# What a YCII-related domain asks of an antibody

Target, a YCII-related domain-containing protein: MNQWLYRFTPGPRPELARGEGWTEADELVAAAHGEYLREAAEDGTVIMAGRSQDGVGPAMVVFAAADEADARAFMEGDPFVSSGLFGAELHPYRVAFWSNPAE
Starting antibody, heavy chain (HC) then light chain (LC), each numbered straight through from its first residue: VH: QVQLQQSGAELAKPGASVNLSCKASGYTSRLDLIHWVKQRPGQGLEWIGYILPSVGKASYNQQFKDKATLTADKSSSTAYMQLSRLTYEDSSVYYCARMILPGVPRKEPSSVWGTGTTVTVSS VL: DVLMTQIPLSLPVSLGDQASISCRSSQNLLDGNGDNQLEWYLQKPGQSPKLLIYKASNRFSGVPDRFSGSGSGTDFTLKISRVEAEDLGVYYCFQNLLTPATFGSGTKLEIK

Computed backbone of the complex, before any changes:
Amino acid sequence: MNQWLYRFTPGPRPELARGEGWTEADELVAAAHGEYLREAAEDGTVIMAGRSQDGVGPAMVVFAAADEADARAFMEGDPFVSSGLFGAELHPYRVAFWSNPAE
Amino acid sequence: QVQLQQSGAELAKPGASVNLSCKASGYTSRLDLIHWVKQRPGQGLEWIGYILPSVGKASYNQQFKDKATLTADKSSSTAYMQLSRLTYEDSSVYYCARMILPGVPRKEPSSVWGTGTTVTVSS
Amino acid sequence: DVLMTQIPLSLPVSLGDQASISCRSSQNLLDGNGDNQLEWYLQKPGQSPKLLIYKASNRFSGVPDRFSGSGSGTDFTLKISRVEAEDLGVYYCFQNLLTPATFGSGTKLEIK
Repeated sequence: MNQWLYRFTPGPRPELARGEGWTEADELVAAAHGEYLREAAEDGTVIMAGRSQDGVGPAMVVFAAADEADARAFMEGDPFVSSGLFGAELHPYRVAFWSNPAE
Repeated sequence: QVQLQQSGAELAKPGASVNLSCKASGYTSRLDLIHWVKQRPGQGLEWIGYILPSVGKASYNQQFKDKATLTADKSSSTAYMQLSRLTYEDSSVYYCARMILPGVPRKEPSSVWGTGTTVTVSS
Repeated sequence: DVLMTQIPLSLPVSLGDQASISCRSSQNLLDGNGDNQLEWYLQKPGQSPKLLIYKASNRFSGVPDRFSGSGSGTDFTLKISRVEAEDLGVYYCFQNLLTPATFGSGTKLEIK
């Protein structure tokens, strides 16, 4: 199985990336996005998903898919992307190192 | 002419509970809400609340917070409303409606309604 | 809560007349995308409501062009240029931008 990364890019309301201007409807999209990634992590599709904590660094998802078409479908199925609140960029990726969790 | 499938008429006694169901023909978007609406005979529409089935989050009109409980089962594409401690004032037609979240960019809204479920509270 | 005030509550007409229905919201319905999140519904006798107008002025698919919506912010209007028999029923304005979602009280369009 090949590995891929997508990172989020600004949508039509760039202030959302700064934590500003979020409506109740936007928060529901965020909840759906969280559930999408949580389910995918539980089934092993998502290898890691995370965001910077400084408000300016990247938010990204590293995941497994058989080919680029499947990878793009997964990225476009993310509610943040499918809603149009954010864009995203897809890249082929390789997880070169992975630490084991401490006992 | 697609409509949501709602459960059949309910006849209940005061103090009882009833469960209403609303089957959506697949949740086609993780951004679809199921709204519930009350209409007493000859009266207007009262918004009860919604549920976001993809997450299981519900939101209620304060007037119905202690009356209605909204749930959803993603595997069967069915939303539920339980009405508790029924009184004669709960006798109404209850609609469900599937609507996409407001303010999603570049999406035409969806608004698909069920045919309604009549609840009659009688001793 | 957002109050949605409809005027008139009853609107008797003759077929072929123009009809005009007003809806005023107690709060601004302009969203962050610049859209007025106000919808108009028609409920015919014995039927569930059906969407006519969304974002204050856009006709939903299949709605005849004799229906038009206008307004912004807090003041909105639905017009029917020439009333036909199938237009009779109760009209509701609706907002679900702000929680709780709210309907107007309804305007009954009926024959004189």

Every structure and outcome below is computed, not measured: a change in binding means a change in how favorably a structure prediction model rated the interface of that variant.

## Step 1: HC Leu52→Gln

The reference, meaning the best design so far, was here the starting antibody. Its HC Leu52, in CDR2, packed against the target's Leu28. The change to Gln is predicted to be severely damaging, so the reference stayed as it was. The model no longer placed the antibody with confidence, leaving no contacts to read. Probably a long polar side chain was a poor substitute for leucine beside another leucine.

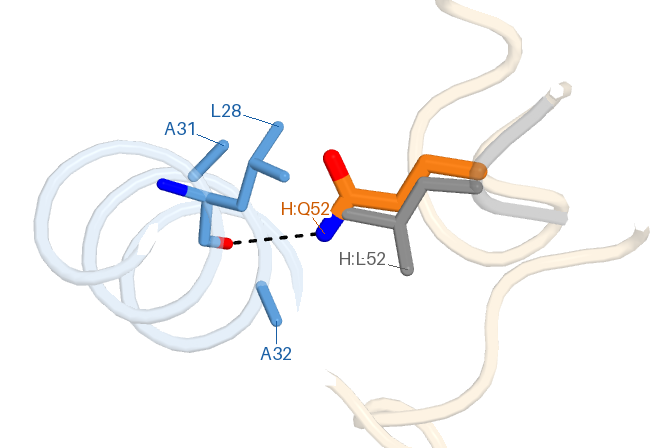
HC Leu52→Gln near the target's Leu28, Ala31 and Ala32, with the old side chain gray, the new one orange and the target blue. These views use one predicted model apiece and draw its polar contacts as dashes; the text follows the consensus of the predictions, so the two can differ.

## Step 2: HC Lys107→Arg

HC Lys107, in CDR3, had no steady contact with the target. Arginine in its place is predicted to be tolerated, with the modelled interaction essentially unchanged, and the reference was kept. Arg107 only grazed the target's Ser82. Both side chains are long and positively charged, which fits the flat result.

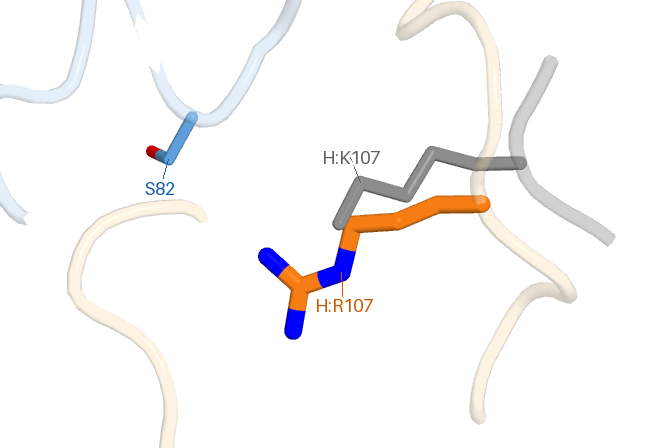
HC Lys107→Arg near the target's Ser82.

## Step 3: HC Leu31→Val and HC Val55→Ala

Both changes shortened a nonpolar side chain. HC Leu31, in CDR1, packed on the target's Val29 and Ser83; HC Val55, in CDR2, packed on Ala31 and Ala32. The pair scored far below the reference, which was retained, and the model lost its confident placement. Lost nonpolar surface is a plausible cause, but the two changes cannot be separated.

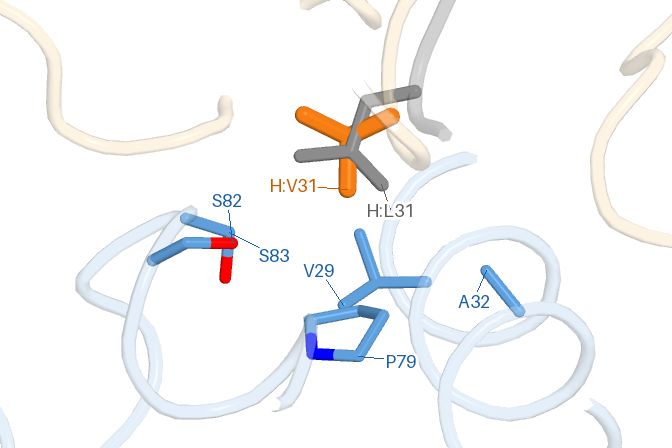
HC Leu31→Val near the target's Val29, Ala32, Pro79, Ser82 and Ser83.

## Step 4: HC Tyr50→Trp and HC Leu101→Tyr

HC Tyr50, in CDR2, packed on the target's Leu28, and HC Leu101, in CDR3, on Ala25 and Leu28. With both changed, the modelled interface deteriorated, and the reference stood. Trp50 still packed on Leu28. Tyr101 kept both of its predecessor's contacts and added packing and a hydrogen bond to Glu24, but LC Thr99 lost its own hydrogen bond to Glu24, and HC Val104 moved from Ser83 to Val29. The added bulk may have disturbed these neighbors.

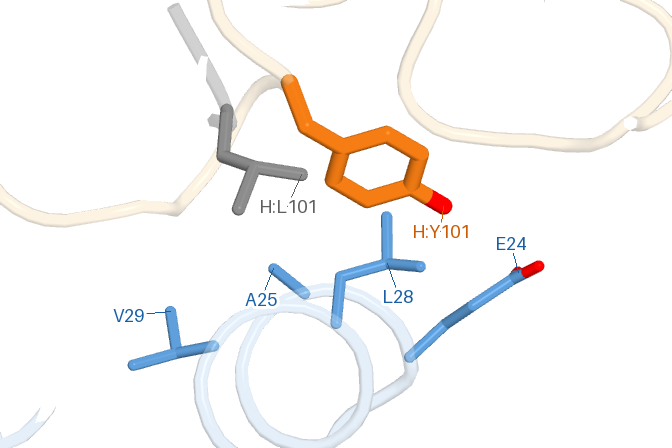
HC Leu101→Tyr near the target's Glu24, Ala25, Leu28 and Val29.

## Step 5: HC Tyr50→Ile and HC Lys57→Val

Tyr50 again gave up its ring, this time alongside HC Lys57, a CDR2 residue that just brushed the target's Ala31. Together the changes scored level with the reference, which was not replaced. Ile50 still packed on Leu28, and Val57 packed on Leu28 and Ala31. Nonpolar side chains suit this greasy patch, though the antibody also sat differently on the target, so contact-by-contact comparison is unsafe.

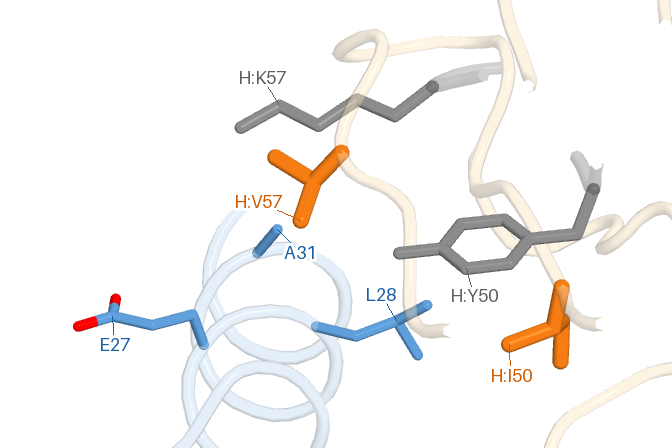
HC Tyr50→Ile and HC Lys57→Val near the target's Glu27, Leu28 and Ala31.

## Step 6: HC Leu31→Gln and HC Leu33→His

Both positions lie in HC CDR1. Leu31 packed on the target's Val29 and Ser83, while Leu33 made only slight contact with Leu28. The two changes together are expected to reduce affinity sharply, and the reference was unchanged. No trustworthy placement emerged. Two polar side chains replacing two leucines would plausibly weaken a nonpolar contact, but the pair does not show which mattered more.

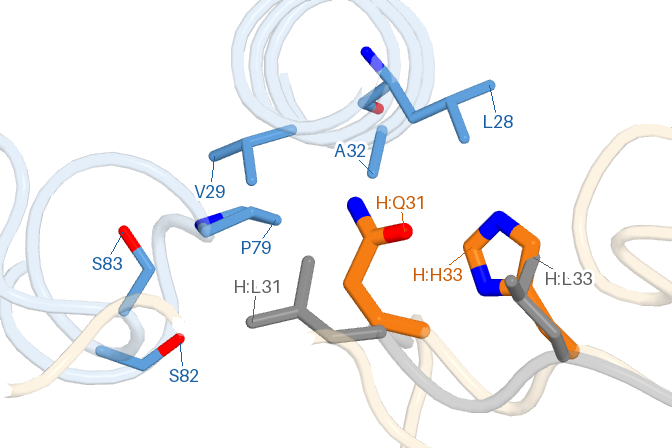
HC Leu31→Gln and HC Leu33→His, laid onto the earlier design's pose, near the target's Leu28, Val29, Ala32, Pro79, Ser82 and Ser83.

## Step 7: HC Leu31→Phe and HC Lys107→Asn

Here Leu31, with its packing on the target's Val29 and Ser83, became a larger aromatic residue, and Lys107, without steady contact, became a shorter, uncharged one. The combination scored below the reference, which carried on. Phe31 kept the old contacts and added Pro79, while HC Arg30 lost its packing there. HC Arg106 gained a hydrogen bond to the backbone of Val81 and packing on Ser83 and Gly84. The contacts listed do not explain why the result was worse.

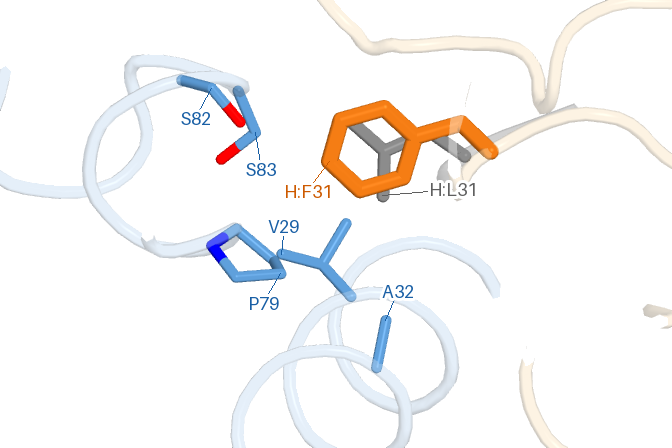
HC Leu31→Phe near the target's Val29, Ala32, Pro79, Ser82 and Ser83.

## Step 8: HC Ser54→Leu

HC Ser54, in CDR2, lightly touched the target's Ala32 and Glu35. Leucine there is predicted to be damaging, and the reference was kept. Leu54 packed on both residues, and HC Ser59 gained a hydrogen bond to Glu24, but HC Val55 lost its packing on Ala32. A likely drawback is that leucine sets a nonpolar side chain against the charged Glu35.

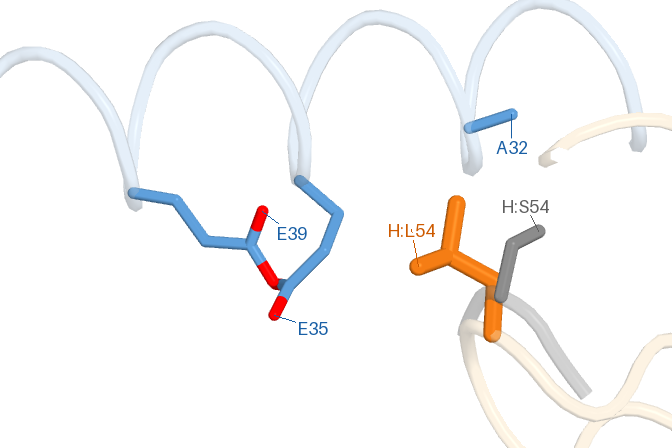
HC Ser54→Leu near the target's Ala32, Glu35 and Glu39.

## Step 9: HC Leu31→Phe

This was the Leu31 change from step 7 on its own, at the position packing on the target's Val29 and Ser83. It scored far below the reference, which remained in place. No confident placement was found, so there are no contacts to compare. Phenylalanine's greater bulk may fit poorly here; why the result was milder beside Asn107 is unclear.

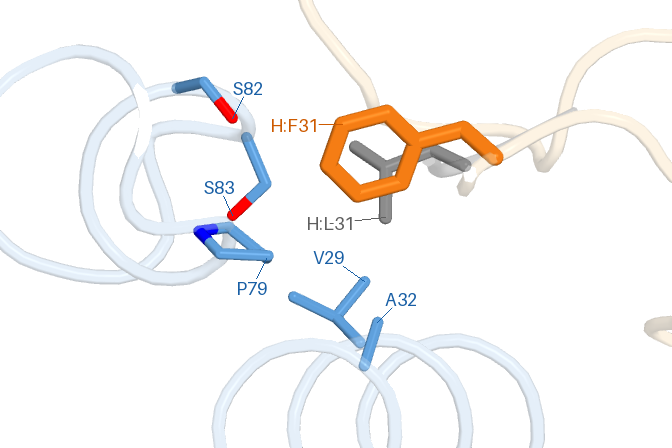
HC Leu31→Phe near the target's Val29, Ala32, Pro79, Ser82 and Ser83.

## Step 10: HC Arg30→Ile

HC Arg30, in CDR1, packed on the target's Tyr36 and Pro79 and formed a salt bridge with Glu39. With isoleucine, the modelled interaction got weaker, and the reference held. Ile30 packed on Ala32, Tyr36 and Pro79, and HC Ser59 gained a hydrogen bond to Glu24, while Val55 lost Ala32. The probable cost is the salt bridge, which an uncharged side chain cannot form.

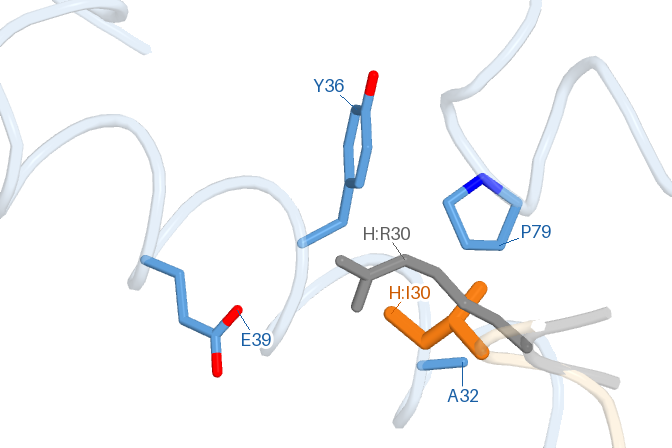
HC Arg30→Ile near the target's Ala32, Tyr36, Glu39 and Pro79.

## Step 11: HC Leu52→Ser and HC Leu101→Val

Leu52 packed on the target's Leu28, and Leu101 on Ala25 and Leu28; both became smaller. The pair is predicted to be tolerated, scoring about the same, so the reference did not change. Ser52 hardly reached Leu28, and Val101 packed on Leu28 alone. HC Leu33 now packed on Leu28 and HC Pro105 on Pro12, which may have made up the loss. Serine is polar like the Gln of step 1, but much smaller.

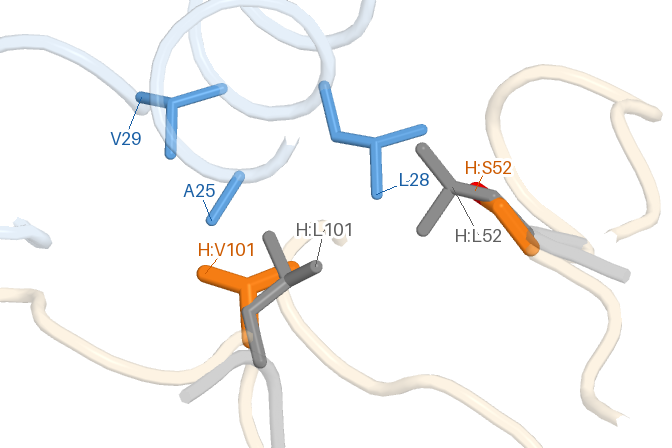
HC Leu52→Ser and HC Leu101→Val near the target's Ala25, Leu28 and Val29.

## Step 12: HC Leu33→Ile and LC Gly32→Ser

HC Leu33 made slight contact with the target's Leu28, and LC Gly32, in CDR1, with Arg13. Changing both left the modelled interface about as good as before, and the reference was carried on. Ile33 had no steady contact, Ser32 packed on Arg13, and HC Leu101 added packing on Val29. Small gains and losses may simply have balanced.

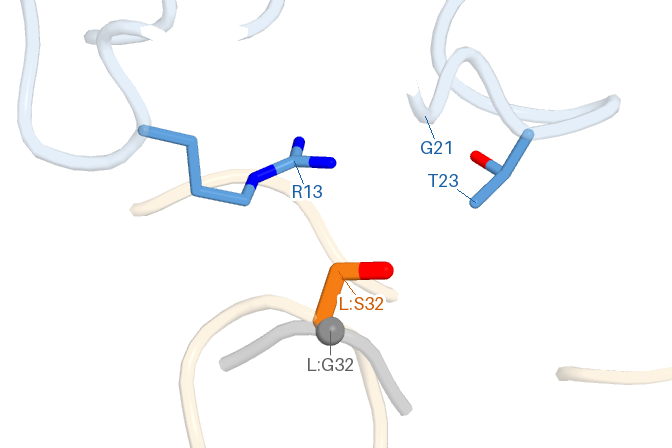
LC Gly32→Ser near the target's Arg13, Gly21 and Thr23.

## Step 13: HC Arg30→Ile and HC Ser54→Leu

This step joined the changes of steps 10 and 8: Arg30, with its salt bridge to the target's Glu39, and Ser54, lightly touching Ala32 and Glu35. Together they scored below the reference, which stayed. Ile30 packed only on Pro79, and Leu54 on Ala32 and Glu35. Val55 exchanged Ala32 for Glu35, Ser59 gained a hydrogen bond to Glu24, and LC Thr99 packed on Glu24. Again, the lost charge pairing is a likely cost.

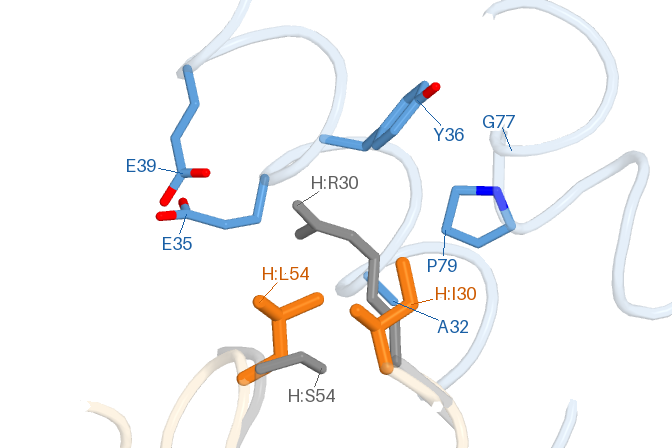
HC Arg30→Ile and HC Ser54→Leu near the target's Ala32, Glu35, Tyr36, Glu39, Gly77 and Pro79.

## Step 14: HC Pro105→Gln and HC Ser111→Asn

Both positions are in HC CDR3. Pro105 packed on the target's Ser83 and Gly84, whereas Ser111 had no steady contact. The pair is predicted to be advantageous, scoring above the reference, and both changes were carried forward. Gln105 formed a backbone-to-backbone hydrogen bond with Ser83, and HC Tyr50 gained a hydrogen bond to Glu24. Proline's ring limits backbone hydrogen bonding, so its removal may have helped. Asn111 still touched nothing steadily, but its share was not tested separately.

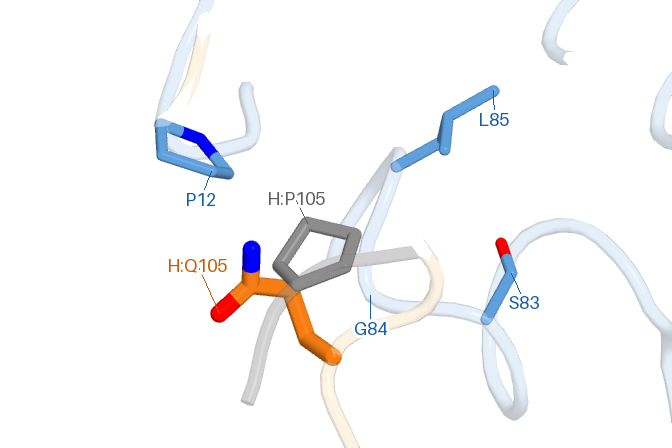
HC Pro105→Gln near the target's Pro12, Ser83, Gly84 and Leu85.

## Step 15: HC Leu33→Phe and HC Leu52→Phe

In the new reference, Leu33 still made slight contact with the target's Leu28, and Leu52 packed on it. Two phenylalanines here are predicted to be highly damaging, so neither was kept. Phe33 packed on Leu28, and Phe52 on Leu28 and Ala32, but Tyr50 lost both its packing on Leu28 and its hydrogen bond to Glu24, and LC Thr99 lost its hydrogen bond to Glu24. The two bulky rings may have crowded out these partners.

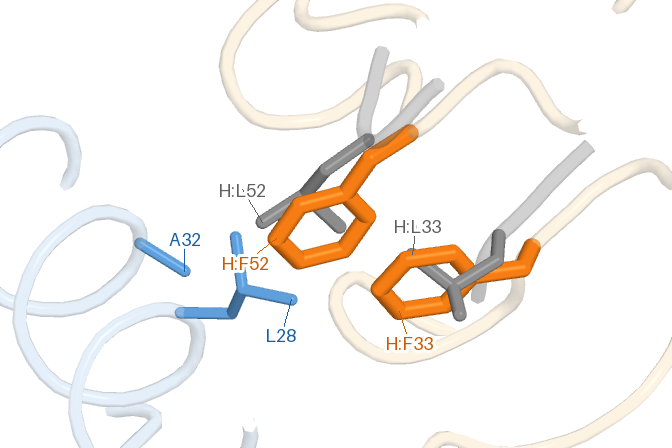
HC Leu33→Phe and HC Leu52→Phe near the target's Leu28 and Ala32.

## Step 16: LC Gly32→Pro

LC Gly32, which has no side chain, lightly touched the target's Arg13. Proline is expected to enhance affinity: the variant scored above the reference and replaced it. Pro32 packed on Arg13 and Thr23, although Tyr50 lost its hydrogen bond to Glu24. The added nonpolar surface probably helped, and as the only change made, it can be credited with the gain.

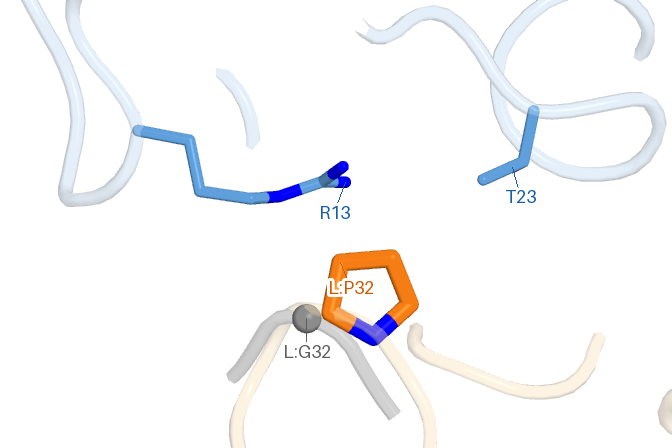
LC Gly32→Pro near the target's Arg13 and Thr23.

## Step 17: HC Arg106→Ala and LC Asp35→Asn

HC Arg106, in CDR3, barely met the target's Ser82, and LC Asp35, in CDR1, had no steady contact. With both changed, the score was about level, and the reference was not replaced. Neither new residue made steady contact. Little was there to lose, which fits the result.

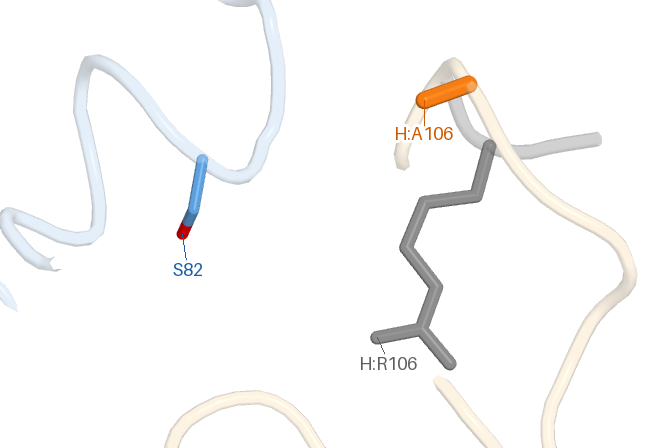
HC Arg106→Ala near the target's Ser82.

## The final design

The best design was the one from step 16, carrying HC Pro105→Gln, HC Ser111→Asn and LC Gly32→Pro. It scored far above the starting antibody, though the model's confidence in its interface is only moderate.

Final antibody, HC then LC: VH: QVQLQQSGAELAKPGASVNLSCKASGYTSRLDLIHWVKQRPGQGLEWIGYILPSVGKASYNQQFKDKATLTADKSSSTAYMQLSRLTYEDSSVYYCARMILPGVQRKEPSNVWGTGTTVTVSS VL: DVLMTQIPLSLPVSLGDQASISCRSSQNLLDPNGDNQLEWYLQKPGQSPKLLIYKASNRFSGVPDRFSGSGSGTDFTLKISRVEAEDLGVYYCFQNLLTPATFGSGTKLEIK

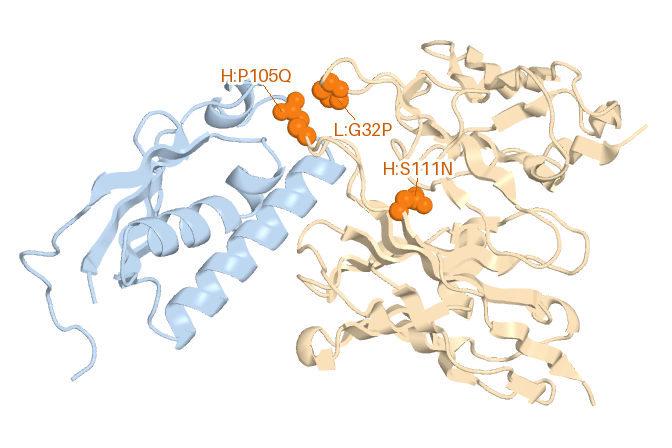
The whole final complex, with the target pale blue, the antibody pale orange and the side chains that differ from the start as orange spheres.

## What this target wants from a binder

The predictions favor a nonpolar center around the target's Leu28, Val29, Ala31 and Ala32, edged by charged partners. HC Leu31 looks the most demanding: every replacement tried scored lower, and phenylalanine did so even alone. At HC 52, leucine is favored and glutamine disfavored; serine passed only beside Val101, and phenylalanine failed only alongside Phe33. HC 50 and 101 seem to accept other nonpolar side chains, judging from paired changes, while the bulkier Trp50 and Tyr101 together did worse. HC Val55 is best left alone, though its one test was shared with Leu31.

At the edge, HC 30 should keep a positive charge for Glu39, and HC 54 should stay small rather than greasy beside Glu35. Proline at LC 32, against Arg13 and Thr23, is the clearest single gain. Glutamine at HC 105 is favored together with Asn111, their shares unresolved. HC 106 and 107 touch little and appear forgiving, so they offer room for changes made for other reasons.